# Designing a minibinder against an inhibitor of vertebrate lysozyme

The target is an inhibitor of vertebrate lysozyme from Acetobacteraceae, possibly a single domain of the protein. Its binding site combines short helical segments with neighboring loops.

Target sequence: MNITRLIPALLACAAFQAASAATPPTTADLANMQGFRQAYQAMVTLPSWVMTAHATSVPVSDLSIEGKSYLLGHMCRQHDCAAEQLEVVFAKDHSAAWGLLSIKRNGPLKQDFLGEPDAEMQKILLKAYQDNNPAD

Starting binder, 67 residues: NKEIYFFFDDNYYLILDFDEDEGDGYVVFAYIINKKVYDFQDVEVNKDISIEEIERQFLEFIEKQQQ

A model of the two together, with the target as the first chain:
């Protein structure tokens, strides 16, 4: 009885983990992944949830800009996602990352670019914010 | 919500990102100069964590940066 129930539960967990391996990593997972972590950390500073990537996050998606490959991600402060959000673009070659920190706490929206994105990257990050916040 | 402590020469940060309702969170030690992070260390914390132990770890983190 107990052994039979334990075996199916273990197989279901293994199957679930294998299926999850087919999905893109979350933005927070990528920020801590070997190769990407260095570029992410060169981009960030305070607040601490951004620096550590201790965040609620979504899977990254593919982004192509003039034939170069990037990953687009989104994460937000745990338990406070409407108030503090981060859009981030990672170069797939690990060379850099760029971000848009958006804070809407007891006042108007305040946005800061991270990693010194150029004008085209700023436009991409701003569009990503708008897509995630259509009511704004 | 977030508390920032300056300890030594304004470049060492002890940051508590703690959810009082859930009783858990993170303490982050950071060495930051002119908005550039040179090192950080985080510690998962809950209501059972010792303030004295956190202070000891922060001092140890500071000493590491000065070597």
């Amino acid at each position: 009885m107990n052994i039979t129930r334990l075996i199916p539960a273990l197989l279901a967990c293994a199957a679930f983990q294998a299926a999850s391996a087919a999905t893109p990593p979350t933005t927070a997972d990528l920020a801590n992944m070997q190769g990407f972590r260095q570029a992410y950390q060169a981009m960030v500073t305070l607040p601490s949830w951004v620096m550590t990537a201790h965040a609620t996050s979504v899977p990254v998606s593919d982004l192509s800009i003039e034939g170069k490959s990037y990953l687009l991600g989104h994460m937000c402060r745990q338990h406070d996602c409407a108030a503090e959000q981060l859009e981030v673009v990672f170069a797939k070659d690990h060379s850099a990352a760029w971000g848009l920190l958006s804070i809407k706490r007891n006042g108007p929206l305040k946005q800061d670019f991270l990693g010194e994105p150029d004008a085209e990257m700023q436009k991409i990050l701003l569009k990503a914010y708008q897509d995630n916040n259509p009511a704004d | 919500n977030k508390e920032i402590y300056f300890f030594f020469d304004d470049n060492y940060y002890l940051i508590l990102d703690f959810d009082e309702d859930e009783g858990d969170g993170y303490v982050v030690f950071a060495y930051i100069i002119n908005k550039k992070v040179y090192d950080f260390q985080d510690v998962e914390v809950n209501k059972d964590i010792s303030i004295e132990e956190i202070e000891r770890q922060f001092l140890e983190f500071i000493e590491k940066q000065q070597q």

The site spans target residues Gln41 to His54 and the loop from Arg77 to Asp80, which the binder meets mainly with its β-strands. All structures and binding outcomes here come from computation, and none has been measured.

Each round makes several substitutions in the reference, the best design so far. Residues belong to the binder unless identified as the target's.

## Round 1: Asp17→Asn + Ile32→Met + Asp42→Ser

Asp17, on strand 2, forms a salt bridge with target Arg77. Ile32, on strand 3, rests against target Leu46, and Asp42, on strand 4, hydrogen-bonds to target His54.

Introduce these substitutions and what you get is essentially no shift in predicted binding, so the reference stays. Asn17 trades the salt bridge for a hydrogen bond to target Ser48, Met32 keeps its predecessor's contact, and Ser42 only grazes target Thr52. The lost polar contacts may be dispensable, or offset by the new ones.

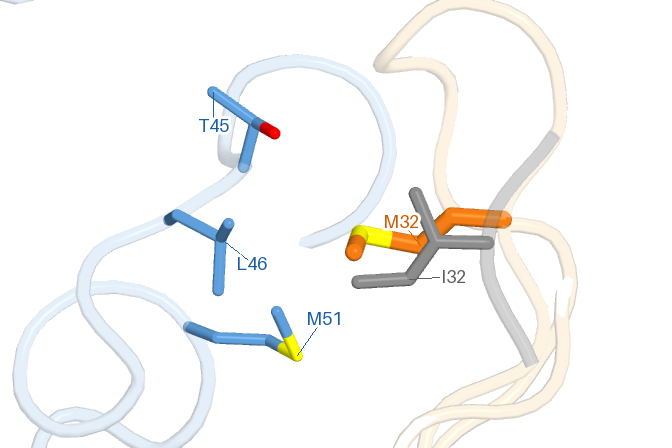
Ile32→Met beside target Thr45, Leu46 and Met51, with the old side chain gray, the new one orange and target residues blue. In every panel, a dashed line is a polar contact in that particular model; the text goes by what most predictions agree on, which may be fewer bonds.

## Round 2: Ala30→Tyr + Lys35→Ser + Phe40→Met

Ala30, on strand 3, touches target Met51. On strand 4, Lys35 makes a backbone hydrogen bond to target Thr45, and Phe40 lies against target Gln41, Met51 and Thr52.

If these changes are made, the binder is predicted to bind far worse, with no reliable placement on the target. Tyrosine may be too large for alanine's space, and methionine lacks phenylalanine's broad, flat face.

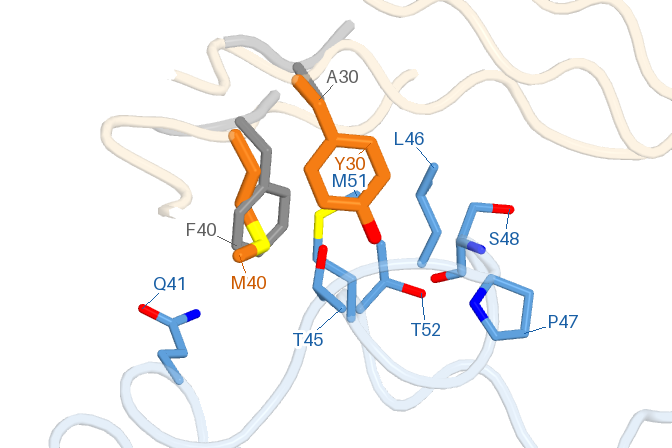
Phe40→Met and Ala30→Tyr, overlaid on the earlier pose, near target Gln41, Leu46, Met51 and Thr52.

## Round 3: Lys2→Ile + Tyr13→Leu + Asp17→Ser

Lys2, on strand 1, brushes target Arg77, the salt-bridge partner of Asp17. Tyr13, on strand 2, leans on target Leu46.

What this set does to predicted binding is weaken it sharply, leaving the complex uncertain. Round 1 tolerated losing the salt bridge, so the loss of Tyr13's ring or the other new side chains may matter more.

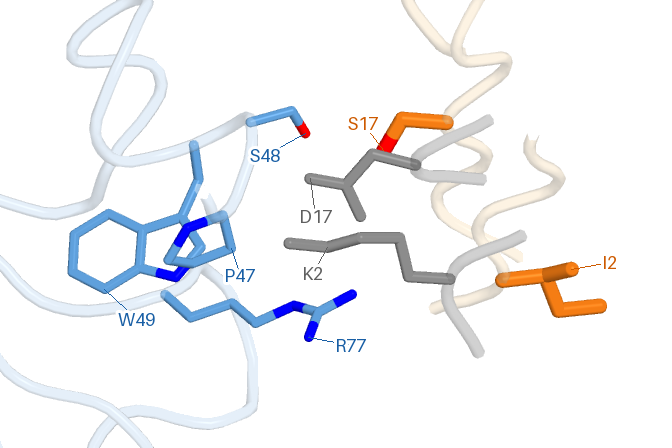
Asp17→Ser and Lys2→Ile near target Pro47, Ser48, Trp49 and Arg77.

## Round 4: Asp19→Glu + Ala30→Gly + Ile32→Thr

Asp19, on strand 2, just reaches target His79. Ala30 and Ile32 cover target Met51 and Leu46, respectively.

With these substitutions, predicted binding comes out far weaker than for the reference, and no dependable pose emerges. Glycine and threonine both remove nonpolar surface, and glycine may also loosen the strand.

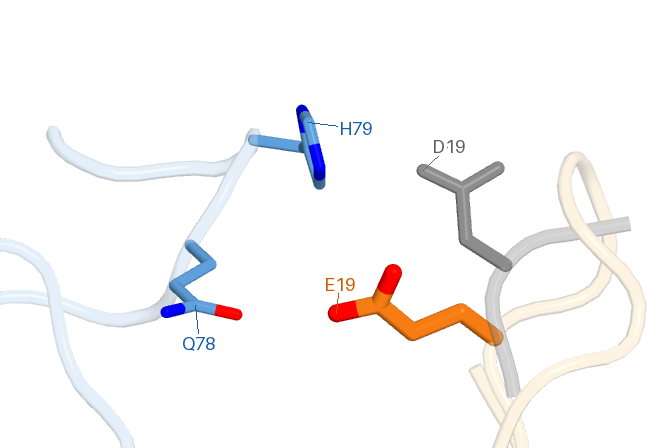
Asp19→Glu beside target Gln78 and His79.

## Round 5: Tyr13→Lys + Val28→Asp + Ala30→Glu

Tyr13 and Ala30 meet target Leu46 and Met51, while Val28, on strand 3, sits against target Ser48 and Thr52.

This combination is strongly unfavorable for predicted binding, and the binder cannot be placed with confidence. It puts charges on a largely nonpolar face, where shedding their water would probably be costly.

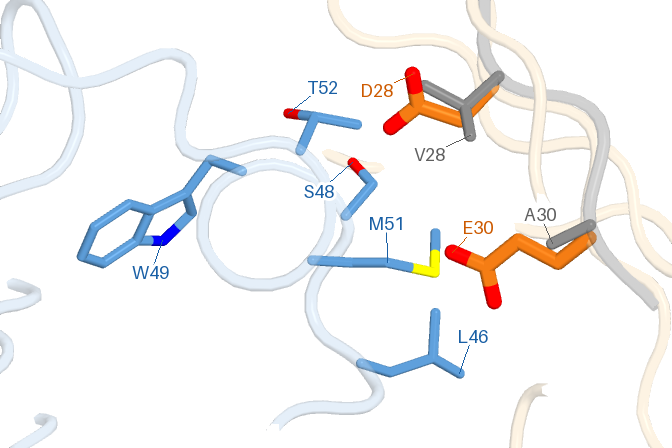
Val28→Asp and Ala30→Glu, overlaid on the earlier pose, near target Leu46, Ser48, Met51 and Thr52.

## Round 6: Glu22→Tyr + Tyr26→Phe + Gln41→Glu

Glu22, in a loop, skims target His79, and Tyr26, on strand 3, rests on target His54. The binder's Gln41, on strand 4, has no lasting contact.

Following these changes, the binder is predicted to bind more strongly, and it becomes the reference. Tyr22 lies against target His79, which now also touches Asp19 and hydrogen-bonds to Asp24. Phe26 reaches target Ser48 and Trp49 as well as His54. Glu41 stays clear, and Ile32 shifts from target Leu46 to Thr45. The gain plausibly comes from closer packing by the aromatic rings, though neither is tested alone.

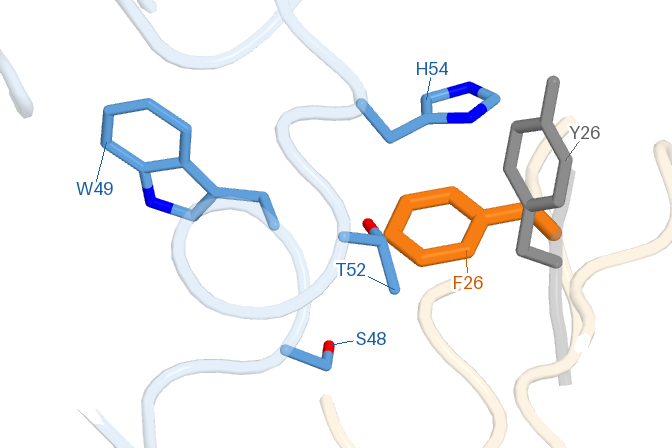
Tyr26→Phe among target Ser48, Trp49, Thr52 and His54.

## Round 7: Glu3→Arg + Ala30→His + Phe40→Lys

Glu3, on strand 1, has no steady partner. Ala30 now only grazes target Met51, and Phe40 contacts target Gln41 and Thr52.

Introduce this set and what you get is a steep decline in predicted binding, with no trustworthy pose. Lysine replaces a packing ring with a flexible, charged chain, and histidine may crowd position 30.

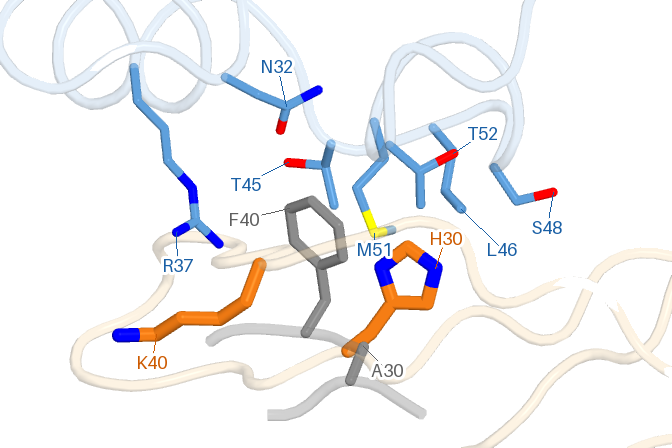
Phe40→Lys and Ala30→His, overlaid on the earlier pose, near target Arg37, Leu46, Met51 and Thr52.

## Round 8: Asn1→Pro + Ile32→Met + Phe40→Trp

Asn1, at the N-terminus, brushes target Asp80. Ile32 touches target Thr45, and Phe40 touches target Gln41 and Thr52.

If these substitutions are made, the binder is expected to bind better, and all are carried forward. Pro1 settles against target Arg77 and Asp80, and Met32 reaches target Leu46. Trp40 adds contact with target Met51 and a hydrogen bond to target Gln41. Glu3 and Val28 also pick up target Pro47 and Ser48, respectively. Broader packing is a likely explanation, but no single change can be credited.

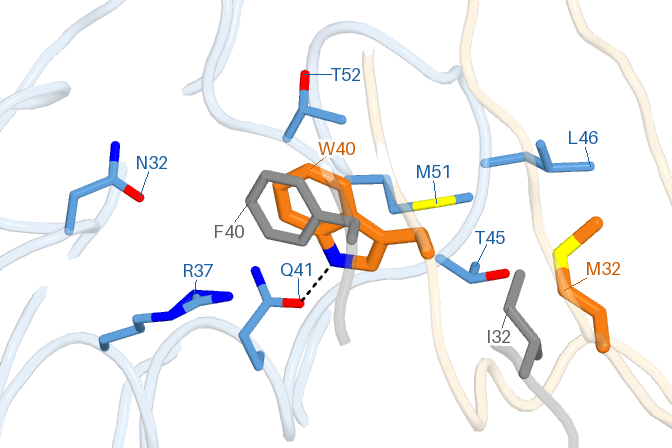
Phe40→Trp and Ile32→Met near target Gln41, Thr45, Leu46, Met51 and Thr52.

## Round 9: Phe26→Leu + Trp40→His + Glu44→Ala

Phe26 spans target Ser48, Trp49 and His54, and Trp40 covers target Gln41, Met51 and Thr52. Glu44, on strand 4, skims target His54.

What these changes do to predicted binding is weaken it greatly. Leu26 retains only target His54, and Ala44 makes no steady contact. His40 still hydrogen-bonds to target Gln41 but no longer packs against it. The smaller side chains probably bury too little surface.

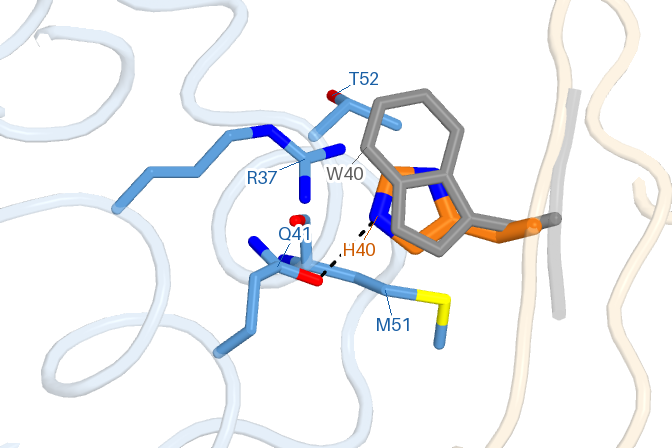
Trp40→His near target Arg37, Gln41, Met51 and Thr52.

## Round 10: Lys2→Glu + Tyr22→Asn + Val37→Ala

Lys2 lightly touches target Arg77, and Tyr22 rests on target His79. Val37, on strand 4, contacts target Thr45 and Met51.

With this set, predicted binding comes out weaker than for the reference. Glu2 and Asn22 keep the same partners, but Ala37 loses target Thr45. Reduced packing seems to outweigh new hydrogen bonds from Lys36 to the target backbone at Gln41 and Val44.

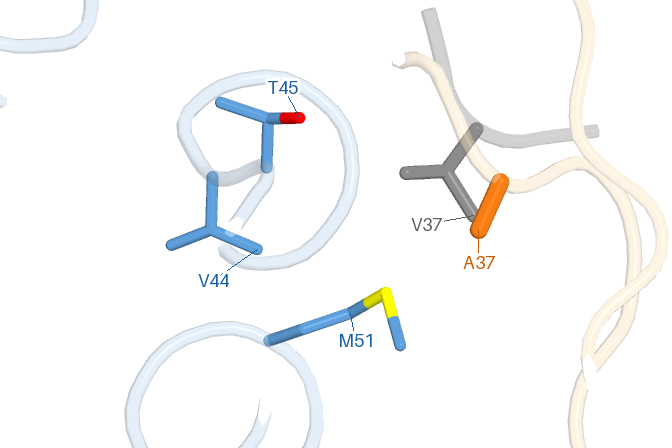
Val37→Ala beside target Val44, Thr45 and Met51.

## Round 11: Glu3→Gln + Tyr5→His + Asp24→Tyr

Glu3 lies against target Pro47 and hydrogen-bonds to target Ser48, including its backbone. Tyr5, on strand 1, touches target Leu46. Asp24, on strand 3, hydrogen-bonds to target His79.

This combination is very unfavorable for predicted binding and yields no convincing pose. Removing the carboxylates may undermine their hydrogen bonds, while histidine is a more polar neighbor for a leucine.

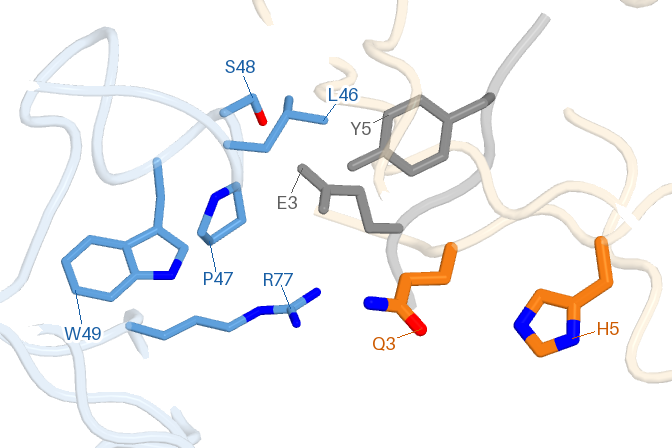
Glu3→Gln and Tyr5→His near target Leu46, Pro47, Ser48 and Arg77.

## Round 12: Pro1→Tyr + Ile15→Gln + Val37→Asn

Pro1 meets target Arg77 and Asp80. Ile15, on strand 2, meets target Ser48, and Val37 meets target Thr45 and Met51.

Following these substitutions, the binder is predicted to bind much more weakly, and its position is unresolved. Replacing β-branched, nonpolar residues with amides could harm both the sheet and its packing against the target.

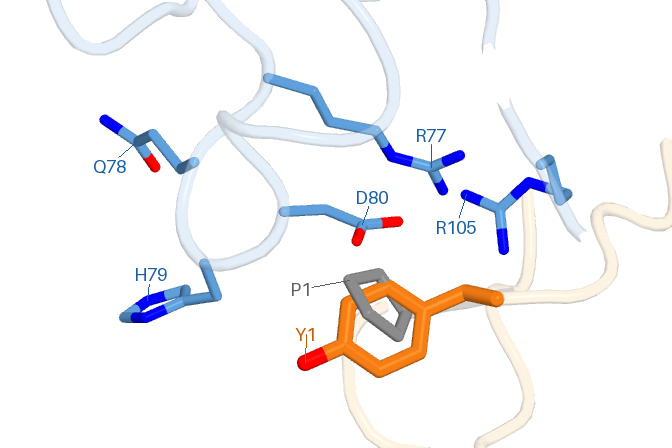
Pro1→Tyr near target Arg77, Gln78, His79 and Asp80.

## Round 13: Asp19→Glu + Phe26→Tyr + Val37→Ala

Asp19 touches target His79, Phe26 covers target Ser48, Trp49 and His54, and Val37 contacts target Thr45 and Met51.

Introduce these changes and what you get is a large drop in predicted binding, without a reliable pose. Tyr26 and Ala37 have each appeared in a well-defined complex, whereas Glu19 also accompanied the lost pose in round 4. The longer acid is a suspect, but the changes may simply add up.

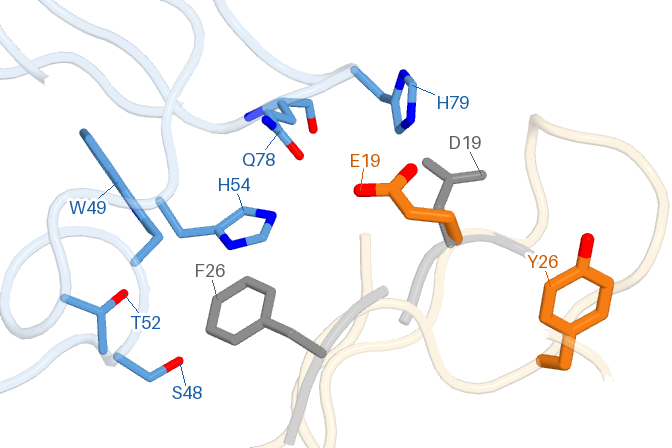
Phe26→Tyr and Asp19→Glu, overlaid on the earlier pose, near target Ser48, Trp49, His54 and His79.

## Round 14: Pro1→Met + Asp17→Glu + Glu44→Arg

Pro1 rests on target Arg77 and Asp80, Asp17 pairs with that arginine, and Glu44 grazes target His54.

If this set is made, the binder is predicted to bind far worse. Glu17 keeps the salt bridge and hydrogen-bonds to target Ser48, but Met1 and Arg44 find no steady partner. Glu3 loses target Pro47 and the backbone of Ser48, and Asp19 loses target His79. The binder's N-terminal edge appears to be less well seated.

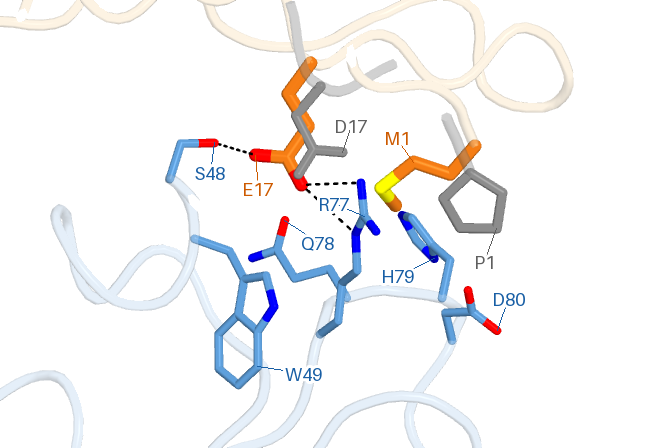
Asp17→Glu and Pro1→Met near target Ser48, Arg77, His79 and Asp80.

## Round 15: Lys2→Trp + Asp19→Phe + Met32→Phe

Lys2 brushes target Arg77, Asp19 touches target His79, and Met32 lies on target Leu46.

What these substitutions do to predicted binding is weaken it severely. Phe19 spreads over target Arg77, Gln78 and His79, while Trp2 and Phe32 keep the old contacts. However, Pro1, Glu3 and Phe26 lose target Asp80, Pro47 and Ser48, respectively. The added bulk may push the binder out of position.

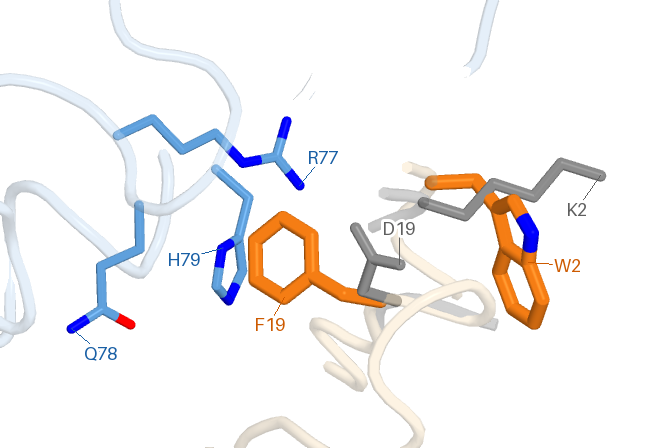
Asp19→Phe and Lys2→Trp, with the old binder overlaid on the new pose, near target Arg77, Gln78 and His79.

## Round 16: Tyr5→Ile + Trp40→Phe + Glu53→Asp

Tyr5 touches target Leu46. Trp40 packs against target Gln41, Met51 and Thr52, hydrogen-bonding to the glutamine. Glu53, in the binder's helix, has no steady contact.

With these changes, predicted binding comes out stronger than for the reference, which this design replaces. Ile5 and Phe40 keep the packing partners, the glutamine hydrogen bond disappears, and Asp53 stays clear. Asp17 gains a hydrogen bond to target Ser48 as Val28 loses that residue, and Asp42 meets target Thr52. Isoleucine may suit the strand and its leucine neighbor, but the contacts do not clearly explain the gain.

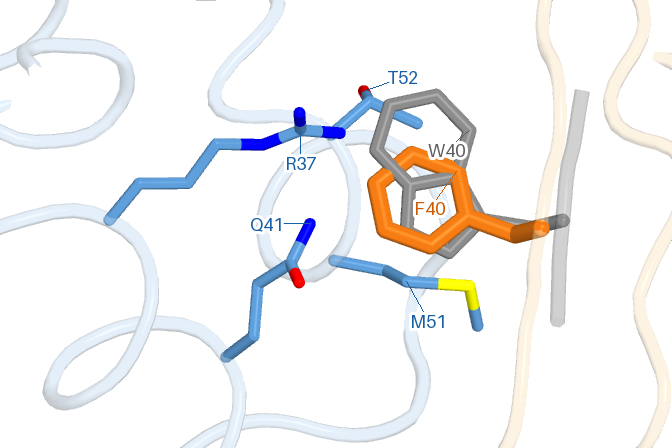
Trp40→Phe near target Arg37, Gln41, Met51 and Thr52.

## Round 17: Asp9→Asn + Asp24→Glu + Leu59→Arg

Asp24 hydrogen-bonds to target His79. Asp9, on strand 1, and Leu59, in the helix, make no lasting contact.

This combination is roughly neutral for predicted binding, so the reference stays. Glu24 preserves the hydrogen bond, and Asn9 and Arg59 remain off the interface, which probably explains the similar result.

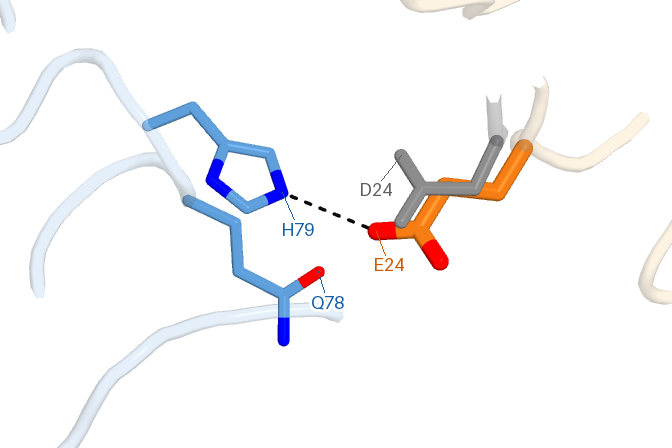
Asp24→Glu beside target Gln78 and His79.

## The best design

The design from round 16 is the best overall, with a confidently modelled interface and far better predicted binding than the start. It carries Asn1→Pro + Tyr5→Ile + Glu22→Tyr + Tyr26→Phe + Ile32→Met + Gln41→Glu + Glu53→Asp.

Final sequence: PKEIIFFFDDNYYLILDFDEDYGDGFVVFAYMINKKVYDFEDVEVNKDISIEDIERQFLEFIEKQQQ

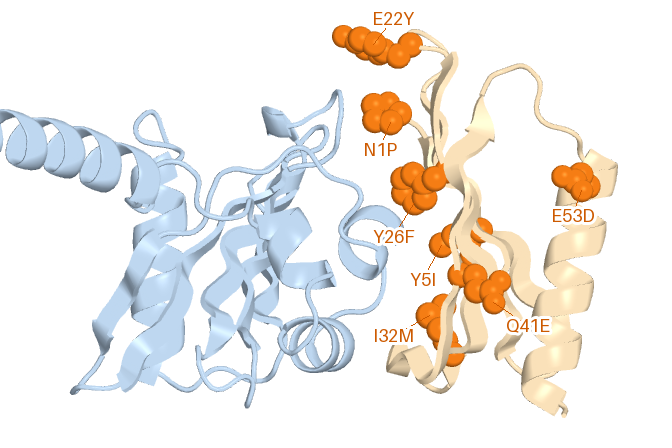
The final complex, with the target pale blue, the binder pale orange and side chains that differ from the start as orange spheres.

## What this target wants

Because substitutions came in groups, preferences at single positions are inferences. The predictions favor a mostly nonpolar sheet face: Ile5 and Met32 on target Leu46, Ile15 on target Ser48, Val28 on target Thr52, and Val37 on target Thr45 and Met51. They also favor large nonpolar rings, with Phe26 against target Ser48, Trp49 and His54, and phenylalanine or tryptophan at position 40 against target Gln41, Met51 and Thr52.

Around the edge, the favored arrangement has Pro1 on target Arg77 and Asp80, Glu3 hydrogen-bonded to target Ser48, and the Lys35 backbone hydrogen bond to target Thr45. Target His79 is best met by Asp19, Tyr22 and either acid at position 24. Asp17 pairs with target Arg77, although an early design tolerates asparagine there.

The predictions argue against charged or polar residues on the central face, smaller side chains at positions 26, 37 and 40, and added bulk at position 19. Every design that replaces Ala30 or Tyr13 loses its reliable pose, so both are best kept.